Designing a nanobody against a DUF1871 domain

How does a binder grip a surface where greasy and charged side chains sit side by side? Covering the first kind is rewarding, but covering the second strips away water that must be replaced by polar partners. That is the problem posed by this largely helical site on a DUF1871 domain-containing protein from Eubacteriales. Every structure and binding outcome here is a computational estimate, and none has been measured.

The target: MLMKVRKIINEFDPLGLLPYAPPDEYEGEIRGIILFLEDNKGCDLAVLANQIFETFKRTLGVDAFRKSIEDCRQVAYKILSR

The starting nanobody: QVQLQESGGGLVQPGGSLRLSCSASGSTSRILLVGWYRQALGKQRELVANILKSGDTDYIDSVKGRFTISRDNAKNMVYLQMNSLKPEDTAVYFCNAEVPVPGRPFVFANYWGQGTQVTVSS

Modelled complex:
């Protein structure tokens, strides 16, 4: 799960900075999402999508975080998929 | 605070097996994940395997099918069973625990053991 979430979040790259940033740019958010999943087993797509959205809005700020809740729903779908 | 102690390292021949143990003490109920890392001489420390609080596991490709990470929550122990050992597995192996920092969202404290040497040689 940790490696899967890391791959998906780094591909998402909400700041578009990974080509120019350290590869560990989102490790705090990744671990926060993993902690959420560990504490909320069986959460549905909408719940996880909202958690991803609120995580990045909080860590990056409303001015820098430009992805939509629908973008985060697509991320949540990948995480919850096989 | 979490204290980690590794054991089970040693010298083995290629194709041999070792079981590493990581004993955790202190505030262990808040550990999110435990990882085994290794550092070969002159190289950077690399992840080998990790296990989440739920028991979910990940492995790097070079150890899949040969290494198994497991845990015993009642004993606060995490194990790395290493089978079919190769000379390239020679390294110091470290146990790591990650714990959320209270009041600091998305900040995780890392606790490390002292390491245990694994040497795979004829």
């Amino acid at each position: 799960m940790l490696m899967k979430v890391r791959k998906i979040i780094n591909e998402f790259d909400p700041l578009g900075l990974l080509p120019y940033a350290p590869p560990d740019e989102y490790e705090g958010e990744i671990r926060g999402i993993i902690l959420f999943l560990e504490d909320n087993k069986g959460c549905d797509l909408a719940v996880l999508a909202n958690q991803i959205f609120e995580t990045f809005k909080r860590t990056l700020g409303v001015d820098a975080f430009r992805k939509s809740i629908e973008d985060c729903r697509q991320v949540a779908y990948k995480i919850l998929s096989r | 605070q979490v204290q980690l102690q590794e054991s089970g390292g040693g010298l083995v021949q290629p194709g041999g097996s070792l079981r590493l143990s990581c004993s955790a003490s202190g505030s262990t109920s808040r550990i999110l994940l435990v990882g085994w890392y290794r550092q070969a001489l002159g190289k950077q420390r690399e992840l080998v395997a990790n296990i989440l609080k739920s028991g979910d596991t990940d492995y790097i490709d070079s150890v899949k099918g040969r290494f198994t990470i497991s845990r015993d929550n009642a004993k606060n122990m995490v194990y790395l069973q290493m089978n079919s050992l190769k000379p390239e597995d020679t390294a110091v192996y470290f146990c790591n625990a990650e714990v959320p920092v209270p009041g600091r969202p998305f900040v995780f404290a890392n606790y490390w053991g002292q390491g245990t040497q694994v040497t795979v040689s004829s």

Numbering runs sequentially along each chain, not by an antibody scheme. Swaps are always in the binder, and each trial is compared with the reference, the best design so far.

Trial 1. We begin with S54N and F108G. In CDR2, S54 hydrogen-bonds to target E38 through backbone and side chain; in CDR3, F108 rests on target R31, G32 and L35. The variant is far less likely to bind, by the model. No reliable pose emerges, so we can only suspect the lost ring or disturbed hydrogen bonds.

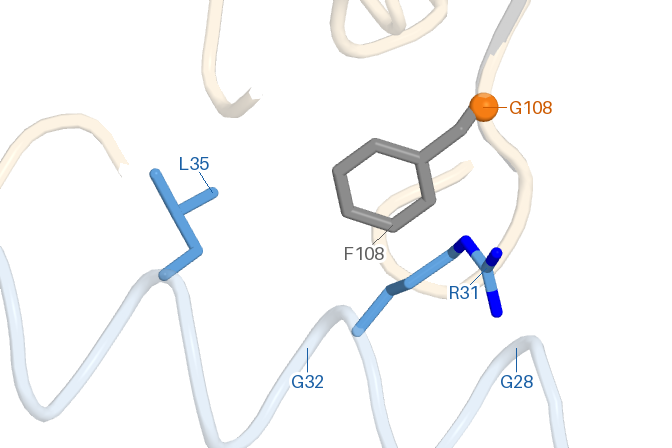
F108G overlaid on the reference pose near target R31, G32 and L35, with the old side chain gray, the new orange and target residues blue. The close-ups each come from a single predicted structure, whose polar contacts are dashed; the text counts only contacts that most of the models share.

Trial 2. Next come D56W and D58Y in CDR2. D56 hydrogen-bonds to the backbone of target M1, and D58 to that of M1, L2 and M3. Expected affinity drops sharply. The complex cannot be placed confidently; bulky rings probably make poor substitutes for small carboxylates at this chain end.

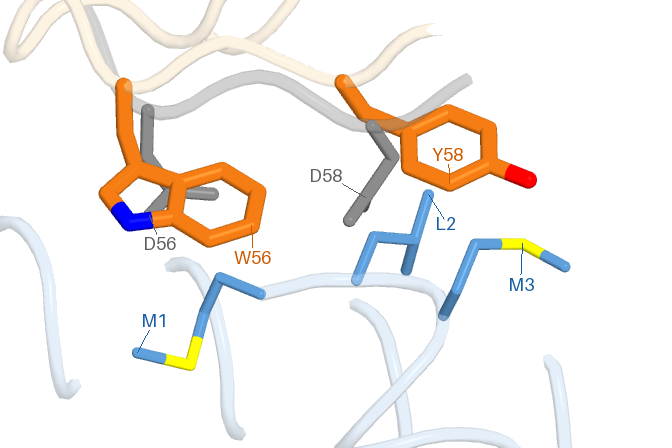
D58Y and D56W beside target M1, L2 and M3.

Trial 3. L52A shortens a CDR2 leucine lying against target I34 and E38, while D58L replaces the aspartate holding the target's N-terminus. By the model, binding becomes much less likely. There is no dependable pose, but alanine covers less surface and leucine's side chain cannot hydrogen-bond, so either could contribute.

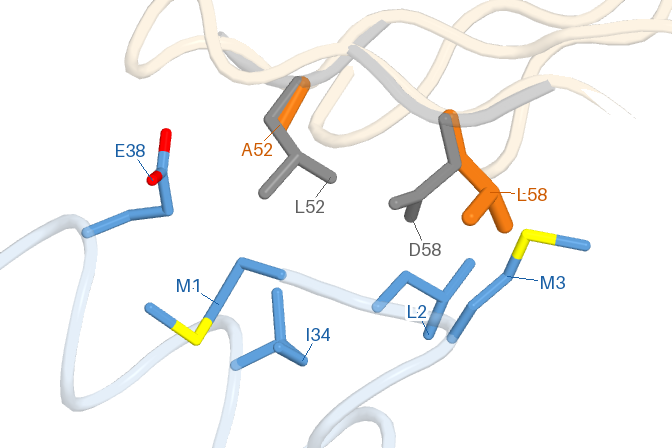
D58L and L52A overlaid on the reference pose near target M1, L2, M3, I34 and E38.

Trial 4. Now we try L32H and E98T. L32, in CDR1, touches target I34, L35 and E38; E98, in CDR3, forms a salt bridge with target R31. These swaps are expected to reduce affinity greatly. The pose is uncertain, though plausibly histidine suits the greasy patch poorly and threonine leaves the arginine without its countercharge.

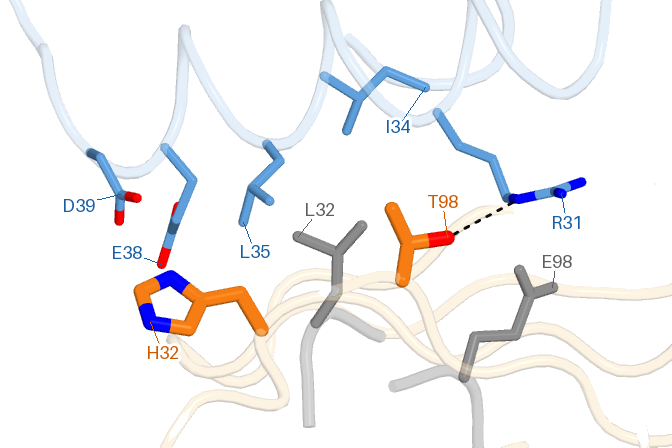
L32H and E98T with target R31, I34, L35, E38 and D39.

Trial 5. D58E lengthens the acid at the target's N-terminus, and F108V shrinks the residue covering target R31, G32 and L35. The model makes this pair far less likely to bind. E58 keeps the backbone hydrogen bonds and adds one to target K4, but V108 reaches only R31. Lost nonpolar cover may outweigh the extra bond.

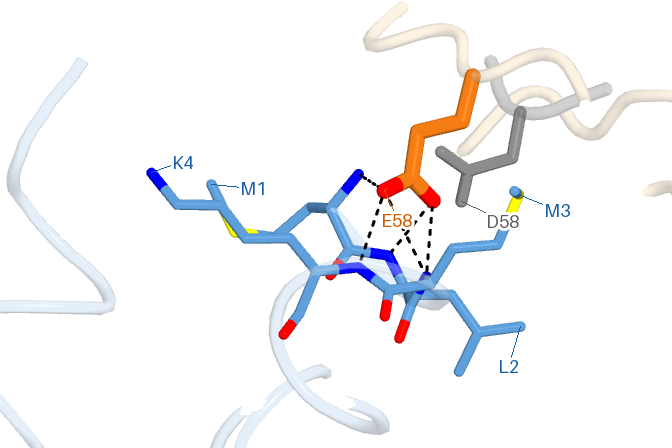
D58E beside target M1, L2, M3 and K4.

Trial 6. D58E returns with N50G, at a CDR2 position that just grazes target L2. Predicted affinity falls steeply. With no trustworthy pose, contacts offer no explanation; glycine might loosen the strand supporting the loop.

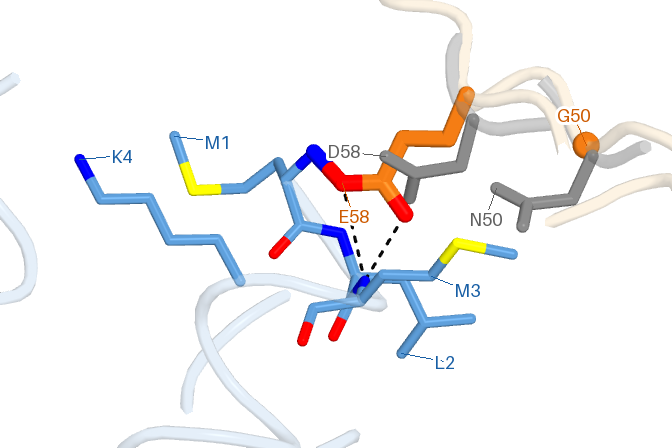
D58E and N50G near target M1, L2, M3 and K4.

Trial 7. L52Y changes the leucine against target I34 and E38, and F106E the CDR3 ring spanning target G28, G32, T55, R58 and T59. Binding is less likely, by the model. Y52 adds contact with target M1 and a hydrogen bond to L2's backbone, while E106 pairs with target R58. However, binder D56 leaves M1 for target K41 and nears the like-charged E38, and binder K53 loses its backbone bond to E38. A displaced CDR2 may cancel the gains.

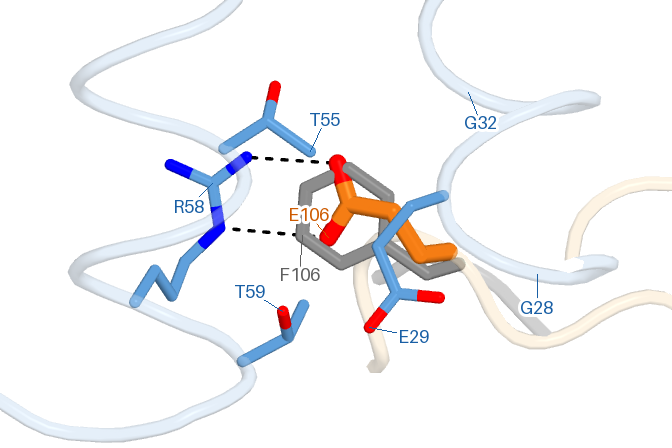
F106E among target G28, E29, G32, T55, R58 and T59.

Trial 8. L32V and P100I alter two residues that meet target L35, from CDR1 and CDR3 respectively. A large loss of affinity is expected. No convincing pose results; valine may fit the patch badly, or the loop may need proline's stiffness.

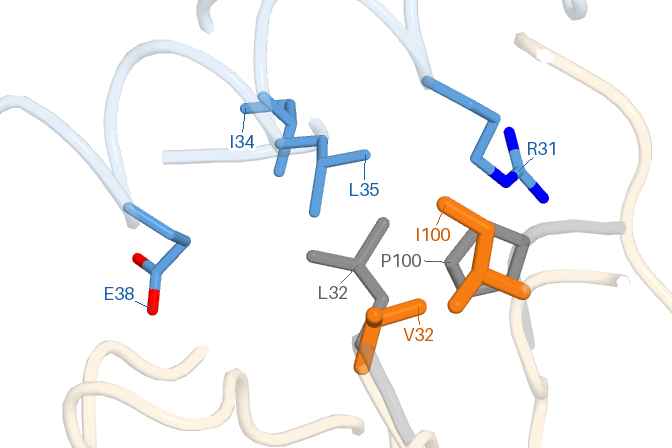
L32V and P100I near target R31, I34, L35 and E38.

Trial 9. D58F replaces the N-terminal hydrogen-bond partner, and F106S the ring bridging two target helices. This design is much less likely to bind, the model says. F58 touches only target M3, S106 only target G28, and binder K53 loses its backbone bond to target E38. Both ends of the interface thin out, which probably explains the drop.

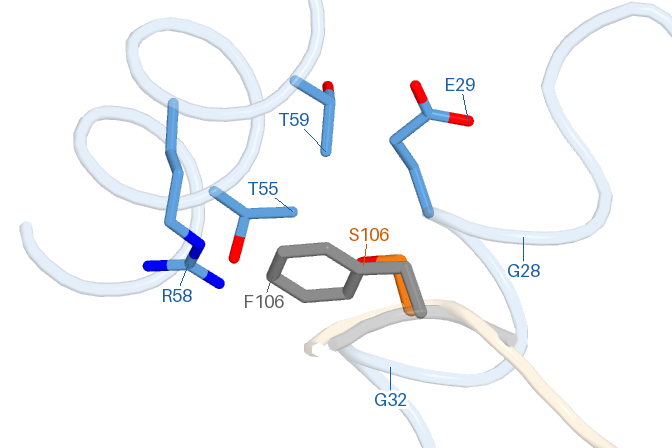
F106S among target G28, E29, G32, T55, R58 and T59.

Trial 10. L32F enlarges the leucine on target I34, L35 and E38, alongside D58E at the N-terminus. The pair is expected to reduce affinity substantially. F32 trades E38 for target R31. E58 gains a salt bridge to target R6 but keeps only its M3 backbone bond, and binder K53, S54 and D56 each lose a hydrogen bond. One new ion pair apparently cannot repay that network.

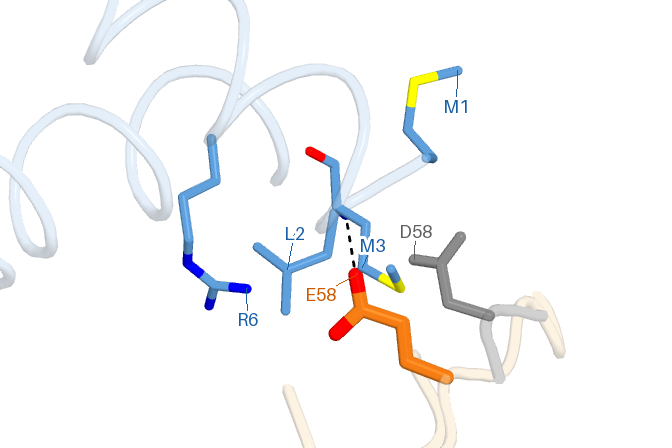
D58E beside target M1, L2, M3 and R6.

Trial 11. L33I in CDR1 and Y59L in CDR2 change residues that only brush target L2 and M3, respectively. The design is more likely to bind, by the model, and becomes the reference, carrying both swaps forward. I33 and binder N50 now press against L2, L59 remains peripheral, and binder P105 leaves target R58. Snugger nonpolar packing around L2 is a plausible reason, though neither swap is tested alone.

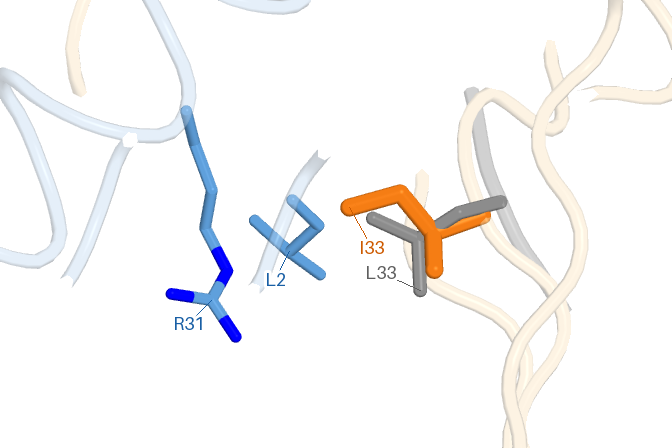
L33I near target L2 and R31.

Trial 12. F106E and F108D put acids in place of the CDR3 rings that lie over target G28, R31, G32 and their neighbors. Modelled affinity suffers badly. Salt bridges form, from E106 to target R58 and from D108 to target R31, but both residues lose G32, and target L35 and T55 lose their contacts with the rings. Exposed charge pairs seem a poor exchange for that packing.

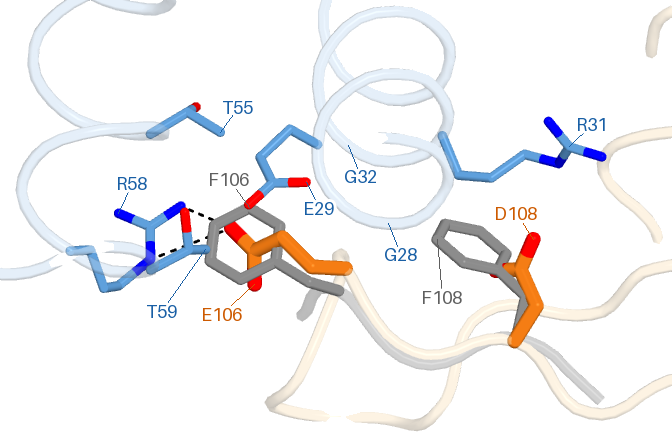
F106E and F108D with target G28, E29, R31, G32, T55, R58 and T59.

Trial 13. L32M and P100I revisit the two positions sharing target L35. By the model, the chance of binding falls a long way. M32 retains only L35, I100 scarcely reaches it, and binder F106 and F108 shed contacts too. Losing proline may reshape CDR3, while flexible methionine appears to fill leucine's place poorly.

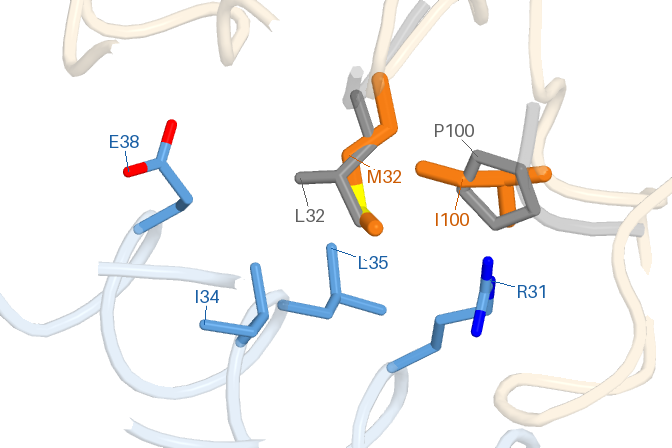
L32M and P100I near target R31, I34, L35 and E38.

Trial 14. K53R changes a CDR2 residue whose backbone hydrogen-bonds to target E38, and F106T the ring spanning target G28 to T59. Together they are expected to enhance affinity, and both join the reference. R53 keeps the backbone bond and forms a salt bridge with target D39, which lysine made at the start but not in the latest reference. T106 touches just target G28 and T59. The restored bridge may help, and the large ring is evidently dispensable in this combination.

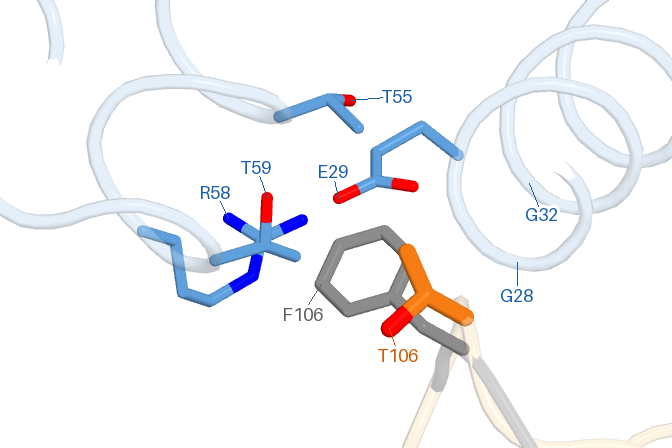
F106T among target G28, E29, G32, T55, R58 and T59.

Trial 15. D56V and D58W replace both aspartates bonded to the target's N-terminal backbone. The variant is far less likely to bind, by the model. V56 hardly meets target M1, W58 merely leans on target M3, and binder I33 loses target L2, although T106 gains target E29. The missing hydrogen bonds are the likeliest cause.

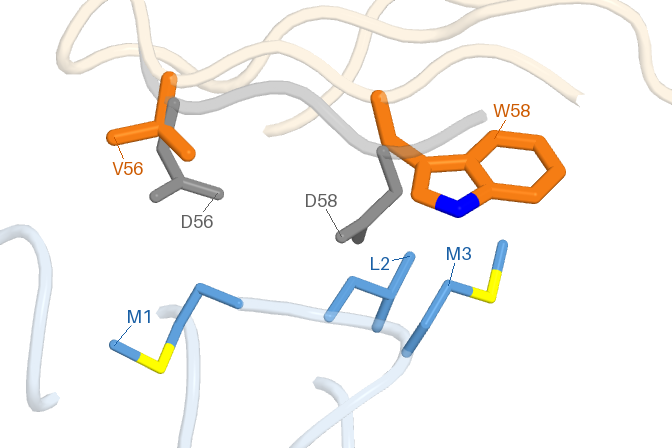
D58W and D56V beside target M1, L2 and M3.

Trial 16. L52M alters the contact with target I34 and E38, and L59M the marginal one with target M3. These swaps are expected to reduce affinity. M52 keeps I34 but trades E38 for target L2, while M59 stays marginal. Leucine's branched shape may fit better at 52, though the swaps are not separated.

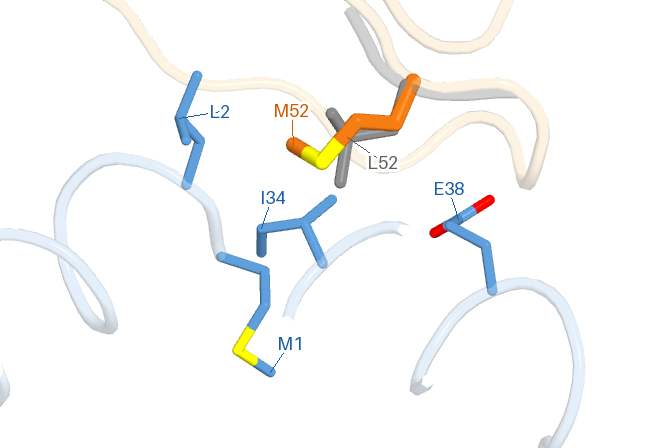
L52M near target M1, L2, I34 and E38.

The best design is therefore that of trial 14, carrying L33I, K53R, Y59L and F106T, with a confidently modelled interface and a better predicted chance of binding than the start.

Its sequence: QVQLQESGGGLVQPGGSLRLSCSASGSTSRILIVGWYRQALGKQRELVANILRSGDTDLIDSVKGRFTISRDNAKNMVYLQMNSLKPEDTAVYFCNAEVPVPGRPTVFANYWGQGTQVTVSS

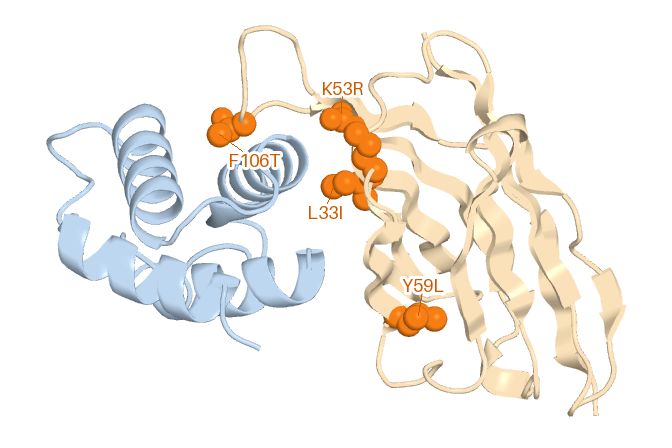
The final complex, with the target pale blue, the binder pale orange and side chains that differ from the start as orange spheres.

So what does this target want? Remembering that every swap came paired, the predictions favor small acids at binder 56 and 58 for the target's N-terminal backbone, with I33 and N50 against target L2. They favor leucines at 32 and 52, proline at 100 and phenylalanine at 108 over the patch around target I34 and L35. Polar partners surround this core: binder E98 for target R31, R53 for D39, and the 53–54 backbone and S54 side chain for E38. Binder 106 can be as small as threonine. The predictions argue against hydrophobic replacements for the aspartates, against shrinking F108, and against gaining a salt bridge at the cost of packing or backbone hydrogen bonds.